The nanobody covered the N-terminal stretch of dihydropteroate synthase from Nonomuraea, together with a neighbouring strand and helix, a surface of mixed nonpolar and acidic character. All structures were models, and every change in binding described here was computed rather than measured.

Target sequence: MSPALVTPGAPWEPDWVQAHTPSEAARLSAEGRTALVRLPGQLDAALAAASVFRWHGATIFVTEHTDQVGLAVEMTDCLAGRRPPALTRRGLA

Starting nanobody: DVQLQESGGGLVQAGGSLRLSCAASGSISSLYSIGWWRQAPGKEREFVARIRRDGSTLLADSVKGRFTISIDSAENTLALQMNRLKPEDTAVYYCFALGRLRYWGQGTQVTVSS

Predicted complex (target, then binder):
Amino acid sequence: MSPALVTPGAPWEPDWVQAHTPSEAARLSAEGRTALVRLPGQLDAALAAASVFRWHGATIFVTEHTDQVGLAVEMTDCLAGRRPPALTRRGLA
Amino acid sequence: DVQLQESGGGLVQAGGSLRLSCAASGSISSLYSIGWWRQAPGKEREFVARIRRDGSTLLADSVKGRFTISIDSAENTLALQMNRLKPEDTAVYYCFALGRLRYWGQGTQVTVSS
């Protein structure tokens, strides 16, 4: 599912569900639900969280850093663009 | 970049119908969603309907059964068919597109008289 970025304070579509952890994002994604994550305000932390949450299936990213986070999400999708094998996930852990 | 232009708003009597159109310039195939929000005077914007890239639709409970959302990908246009209109549907209707950024149209006024 294509990711989307919104700024803080922007309205949410009704079926967006906030995930507070990467595990919750993975669970929501496995259920076919749209996981949303509120990213930290500082850029470094936002980029790290965006990558981890996107890897785990988060779709909606709340951030002021739309350009930089957008790139991080695209990079994560590039790395995961192949069907993810179990060995690839272990390599990331 | 996506630019959005709404059309089709106007004045209609309760029980009537209107069809809103939204012409998009630029690619919409990579977007997360495209759809409609509305804003009545003195209120915050309210979700109306959206289509996701996979073709799935979502409509607000207040408009289910009365409104239909569709997209013509060949013409790069989005439509909202509004039937059995009520005075409560009076609002400025905004086309939106959401992806790496959120894009809004300028809005079109819909007024439903009783």

Residues were numbered sequentially along each chain, without an antibody numbering scheme. Substituted residues belonged to the binder, and their contact partners to the target. Each mutant was made from, and compared with, the best design so far, termed the reference.

## Arg53Thr

Arg53, in CDR2, hydrogen-bonded to target Ser2. Its substitution by threonine was expected to enhance affinity, and the mutant became the reference. Thr53 made no lasting contact, so the bond was apparently dispensable, although the contacts did not explain the gain.

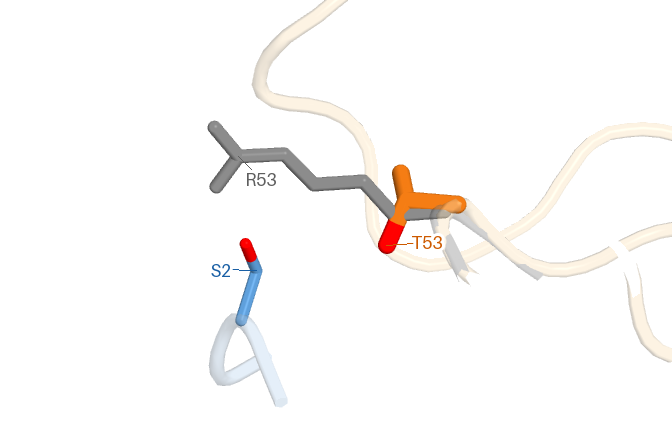
Arg53Thr near target Ser2, with the old side chain in gray, the new in orange and target residues in blue. Here and below, any dashes link polar atoms that lie close in one sampled model; only those that persist from model to model count as bonds in the text.

## Gly99Val

Gly99, in CDR3, formed a backbone hydrogen bond with target Leu5. With Gly99Val, predicted affinity fell sharply. Valine only grazed Pro3 and Ala4, and the backbone bond passed to binder Arg100, which stopped packing against Glu74. A side chain branched close to the backbone may have strained the loop.

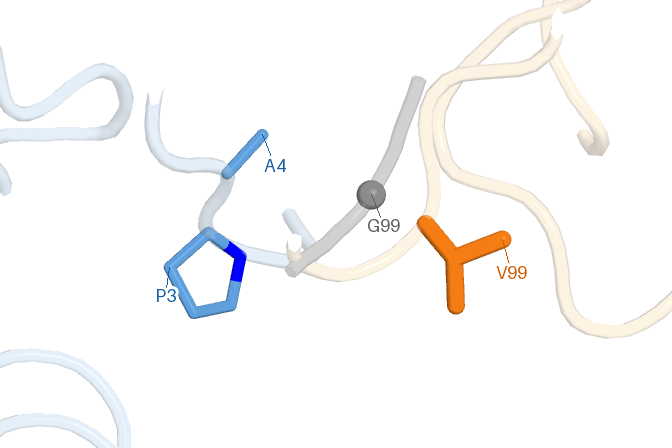
Gly99Val with target Pro3 and Ala4.

## Tyr32Val and Arg52Tyr

Tyr32, in CDR1, lay against target Met1, Ala4, Trp16, Thr59 and Ile60 and hydrogen-bonded to Trp16; Arg52, in CDR2, touched Met1 and bonded to Thr34. Together, Tyr32Val and Arg52Tyr were expected to reduce affinity greatly. Both new residues touched only Met1. The lost hydrogen bonds may have mattered, but the two effects could not be separated.

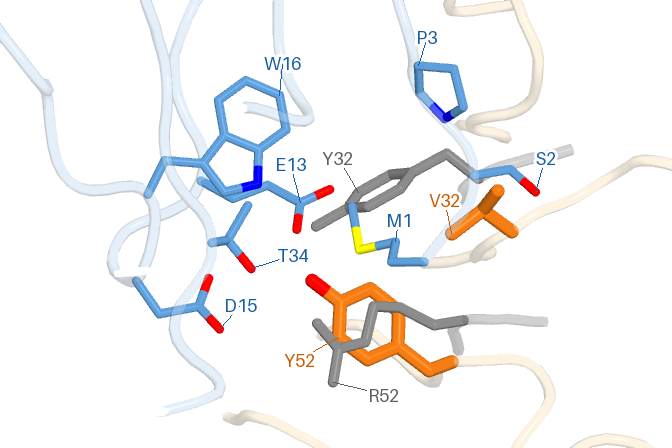
Tyr32Val and Arg52Tyr with target Met1, Trp16, Thr34 and nearby residues.

## Tyr32Asn

Tyr32Asn alone replaced the same broadly contacting ring with a small amide. An enhancement of affinity was predicted, and the substitution was carried forward. Asn32 packed against target Met1 and Ser2 and bonded to the Ser2 backbone. Binder Arg52 gained a salt bridge to Asp15, and the Leu5 backbone bond moved from binder Gly99 to Arg100. These polar contacts plausibly outweighed the lost packing.

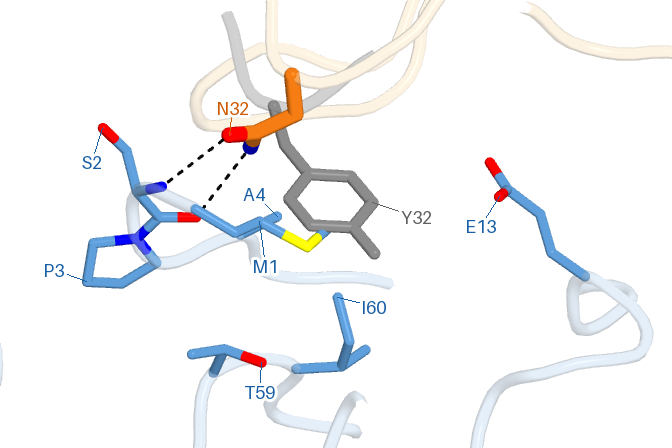
Tyr32Asn with target Met1, Ser2, Ala4, Ile60 and nearby residues.

## Arg52Phe and Leu101Val

Arg52 now paired with target Asp15 and bonded to Thr34, while Leu101, in CDR3, rested on Thr66. Combining Arg52Phe with Leu101Val lowered expected affinity considerably. Val101 retained its contact, but Phe52 reached only Met1. Loss of the charge pair was a plausible cause, though neither substitution was tested alone.

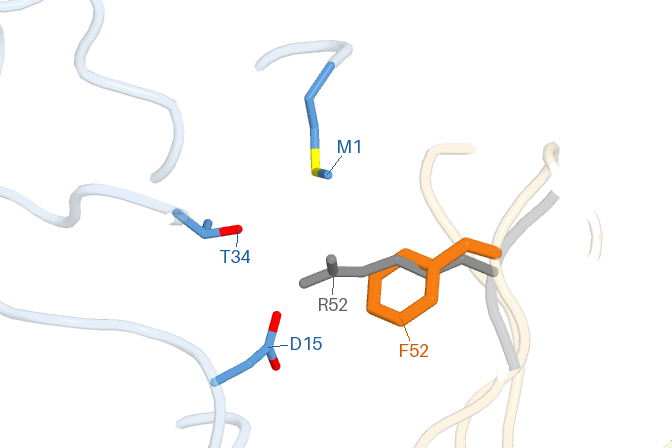
Arg52Phe with target Met1, Asp15 and Thr34.

## Ser33Arg

Ser33, in CDR1, hydrogen-bonded to target Glu13. Ser33Arg was expected to reduce affinity. The arginine formed salt bridges with Glu13 and Asp15 and bonded to Thr34, but binder Arg50 lost its hold on Glu13, and binder Leu98 left Trp16. The long side chain probably displaced existing partners at an already occupied acidic patch.

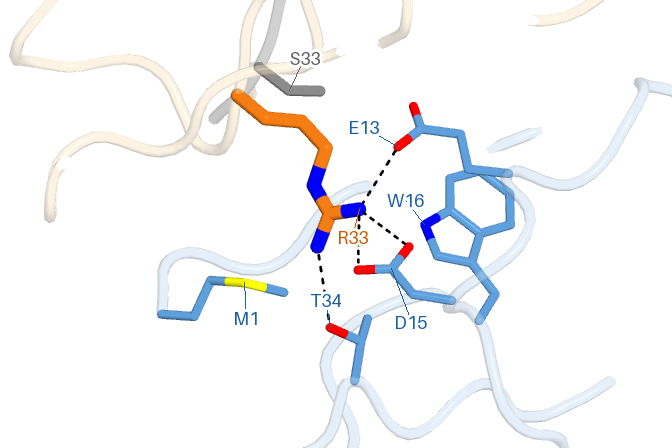
Ser33Arg with target Glu13, Asp15, Thr34 and nearby residues.

## Leu98Ser

Leu98, in CDR3, sat against target Ala4 and Trp16. A large reduction in affinity was predicted for Leu98Ser. Serine merely brushed Ala4 and Glu13, and was presumably too small and polar to cover this hydrophobic patch.

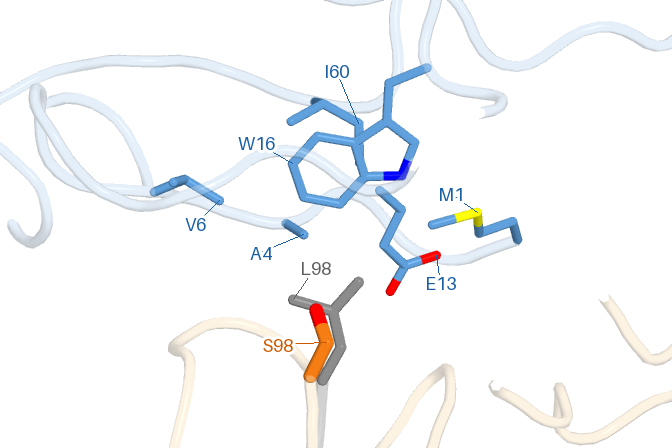
Leu98Ser with target Ala4, Glu13, Trp16 and nearby residues.

## Arg102Lys

Arg102, in CDR3, lay along target Val6 and Pro11 and bonded to the Pro11 backbone. Arg102Lys preserved the charge and was expected to reduce affinity. Lysine kept the hydrogen bond but lost both packing contacts, suggesting that packing mattered more here than charge.

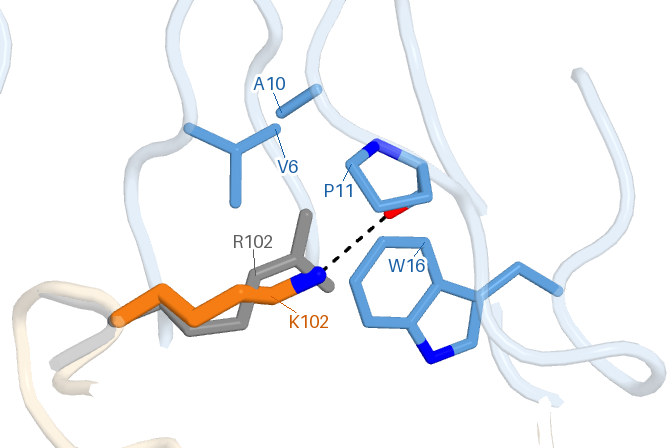
Arg102Lys with target Val6, Ala10, Pro11 and Trp16.

## Leu58Ile

Leu58, in CDR2, covered target Pro14 and Asp15. Leu58Ile left predicted affinity essentially unchanged, and the reference was retained. Isoleucine made the same contacts, so either branching pattern seemed to fit.

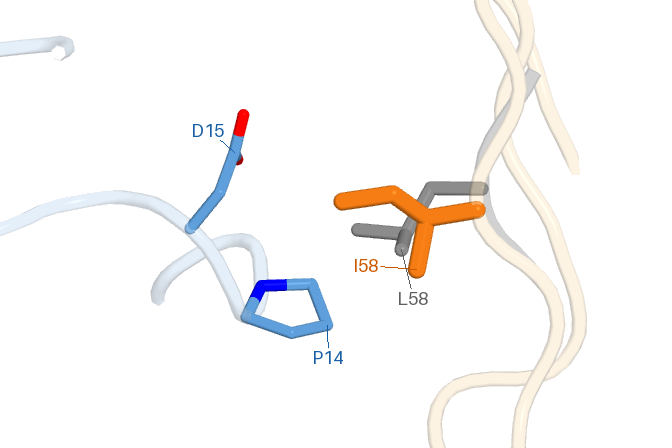
Leu58Ile with target Pro14 and Asp15.

## Ser33Gly

Ser33Gly removed the hydroxyl that bonded to target Glu13. Little change in affinity was expected, and serine was kept. Glycine had no persistent contact, which suggested that the serine's bond contributed little.

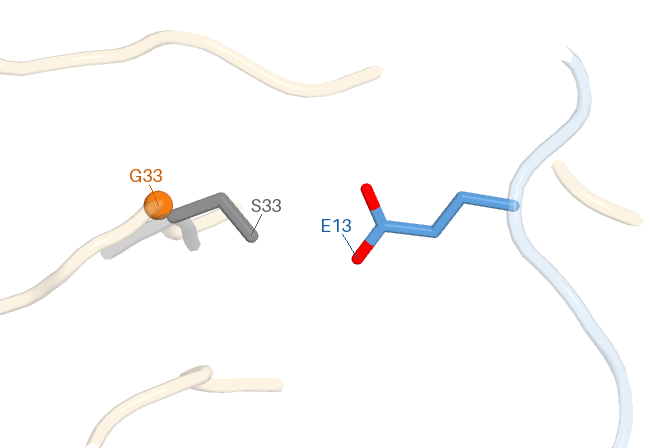
Ser33Gly near target Glu13.

## Leu58Glu

Leu58Glu placed an acid where leucine had touched target Pro14 and Asp15. Affinity was predicted to decline. Glu58 held neither contact, probably because it offered the proline less nonpolar surface and was repelled by the aspartate.

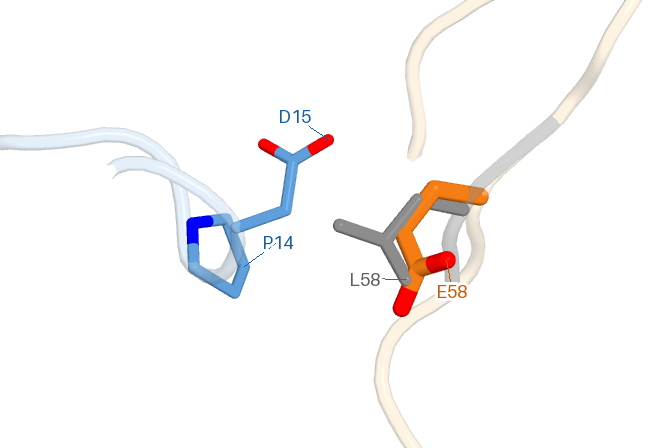
Leu58Glu with target Pro14 and Asp15.

## Leu98Ile

Leu98Ile exchanged the leucine on target Ala4 and Trp16 for its isomer. This was expected to reduce affinity markedly. Isoleucine kept Trp16 but touched Glu13 instead of Ala4. Taken with the serine result, this implied that the site required leucine's shape as well as its hydrophobicity.

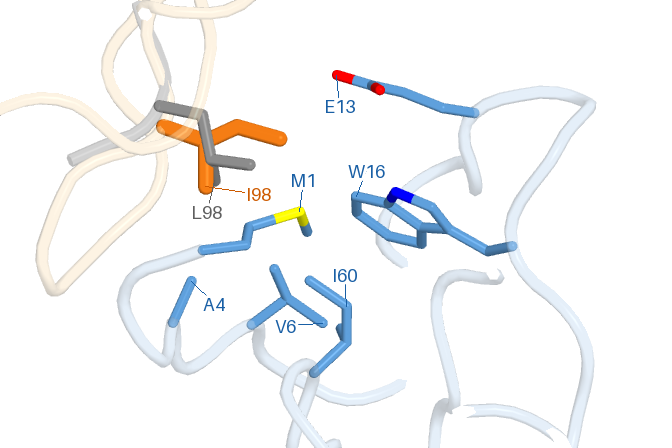
Leu98Ile with target Ala4, Glu13, Trp16 and nearby residues.

## Ser33Asn and Leu101Ala

Ser33 bonded to target Glu13, and Leu101 packed against Thr66. For Ser33Asn with Leu101Ala, the prediction was reduced affinity. Asparagine preserved the bond, whereas alanine left Thr66 and only skimmed Leu5. The missing packing may have been responsible, although its effect was not isolated.

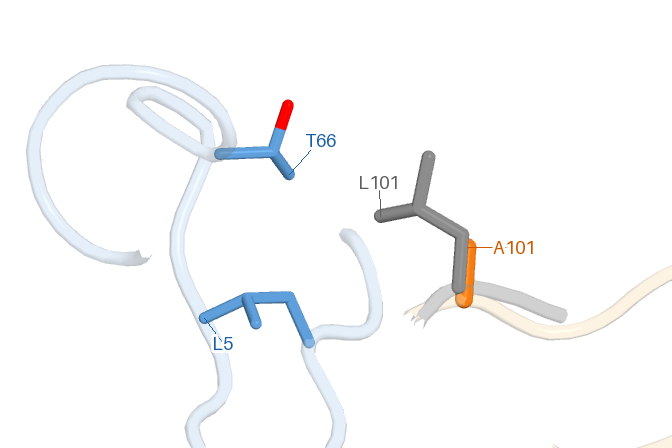
Leu101Ala with target Leu5 and Thr66.

## Gly99Trp and Arg102Val

Gly99 by now only grazed target Pro3 and Ala4, while Arg102 contacted Val6 and Pro11. Gly99Trp with Arg102Val had no appreciable effect on expected affinity and was not adopted. Tryptophan remained as loosely engaged as glycine, and valine retained only Val6. The Pro11 hydrogen bond therefore seemed dispensable in this combination.

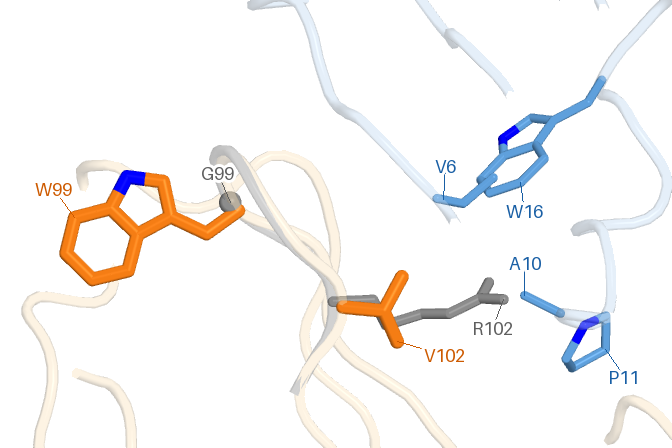
Arg102Val and Gly99Trp with target Val6, Ala10, Pro11 and Trp16.

## Ser33Asn and Phe96Leu

Both Ser33 and the CDR3 residue Phe96 contacted target Glu13, by hydrogen bonding and packing respectively. Predicted affinity stayed about level with Ser33Asn and Phe96Leu, so the reference stood. Asn33 kept the bond, and Leu96 lost contact. This tolerance pointed, indirectly, to Leu101Ala as the costlier substitution in the earlier Ser33Asn pair.

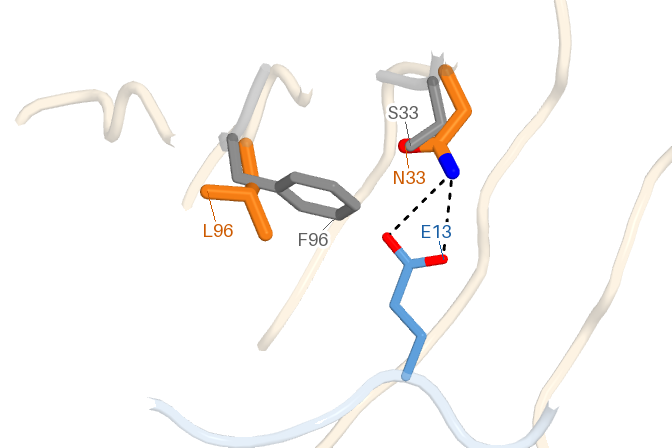
Ser33Asn and Phe96Leu with target Glu13.

## Gly99Leu and Arg102Leu

Gly99Leu and Arg102Leu replaced the glycine beside target Pro3 and Ala4 and the arginine on Val6 and Pro11. The pair was expected to enhance affinity and became the new reference. Leu99 made only glancing contact, and Leu102 packed against Val6. Leucine may have suited that nonpolar neighbour, but the contacts resembled those of the Trp99/Val102 mutant, and neither substitution could be credited individually.

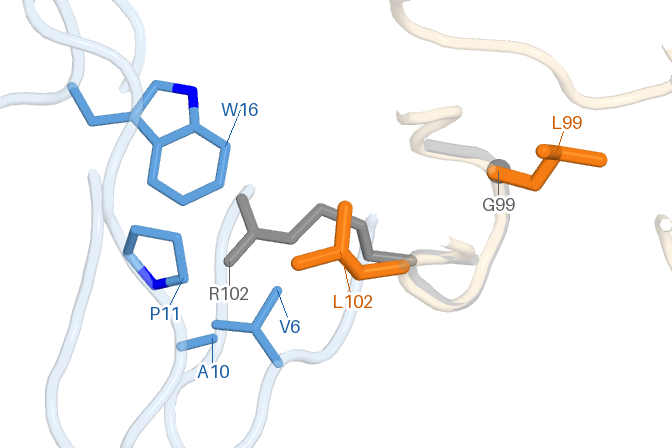
Arg102Leu and Gly99Leu with target Val6, Ala10, Pro11 and Trp16.

## Arg50Tyr

Arg50, in CDR2, packed against target Glu13 and formed salt bridges with both Glu13 and Asp15. Arg50Tyr lowered the expected affinity and was discarded. Tyrosine touched both acids and hydrogen-bonded to Asp15, but a neutral ring presumably could not replace the charge pairing.

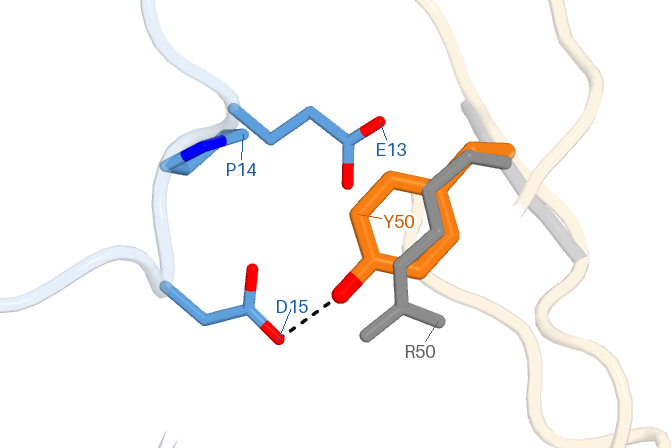
Arg50Tyr with target Glu13, Pro14 and Asp15.

## The resulting design and the target's preferences

The best design carried Tyr32Asn, Arg53Thr, Gly99Leu and Arg102Leu. Its interface was modelled with confidence, and its predicted affinity was far above that of the starting nanobody.

Final sequence: DVQLQESGGGLVQAGGSLRLSCAASGSISSLNSIGWWRQAPGKEREFVARIRTDGSTLLADSVKGRFTISIDSAENTLALQMNRLKPEDTAVYYCFALLRLLYWGQGTQVTVSS

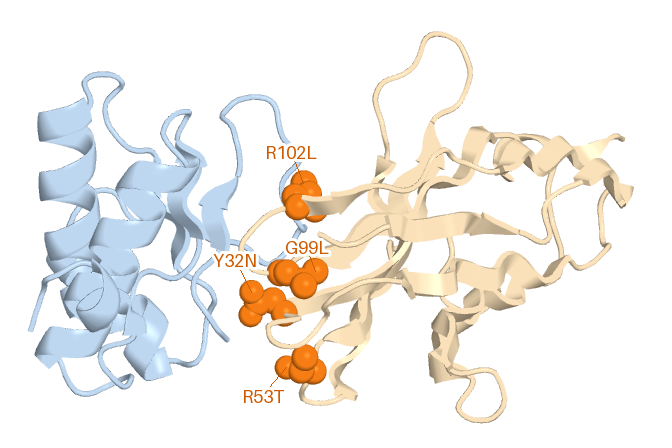
The final complex, with the target in pale blue, the binder in pale orange and side chains that differ from the start as orange spheres.

The predictions favored a binder that met the target's acids, Glu13 and Asp15, with arginine at position 50 and probably at 52, and that covered Ala4 and Trp16 with leucine specifically at 98. They also favored asparagine at 32 against the target's N-terminus, threonine over arginine at 53, leucine or isoleucine at 58 over Pro14, and leucines at 99 and 102 as a pair. Leucine at 101, against Thr66, appeared worth keeping, while 33 tolerated small neutral residues. Binder Arg100 and the framework residues Trp37, Phe47 and Trp104 completed the interface but were never varied.

The models disfavored arginine at 33, glutamate at 58, serine or isoleucine at 98, lysine at 102 and, in the background tested, valine at 99. Every mutant with an aromatic residue in place of Arg50 or Arg52 was also predicted to bind less well.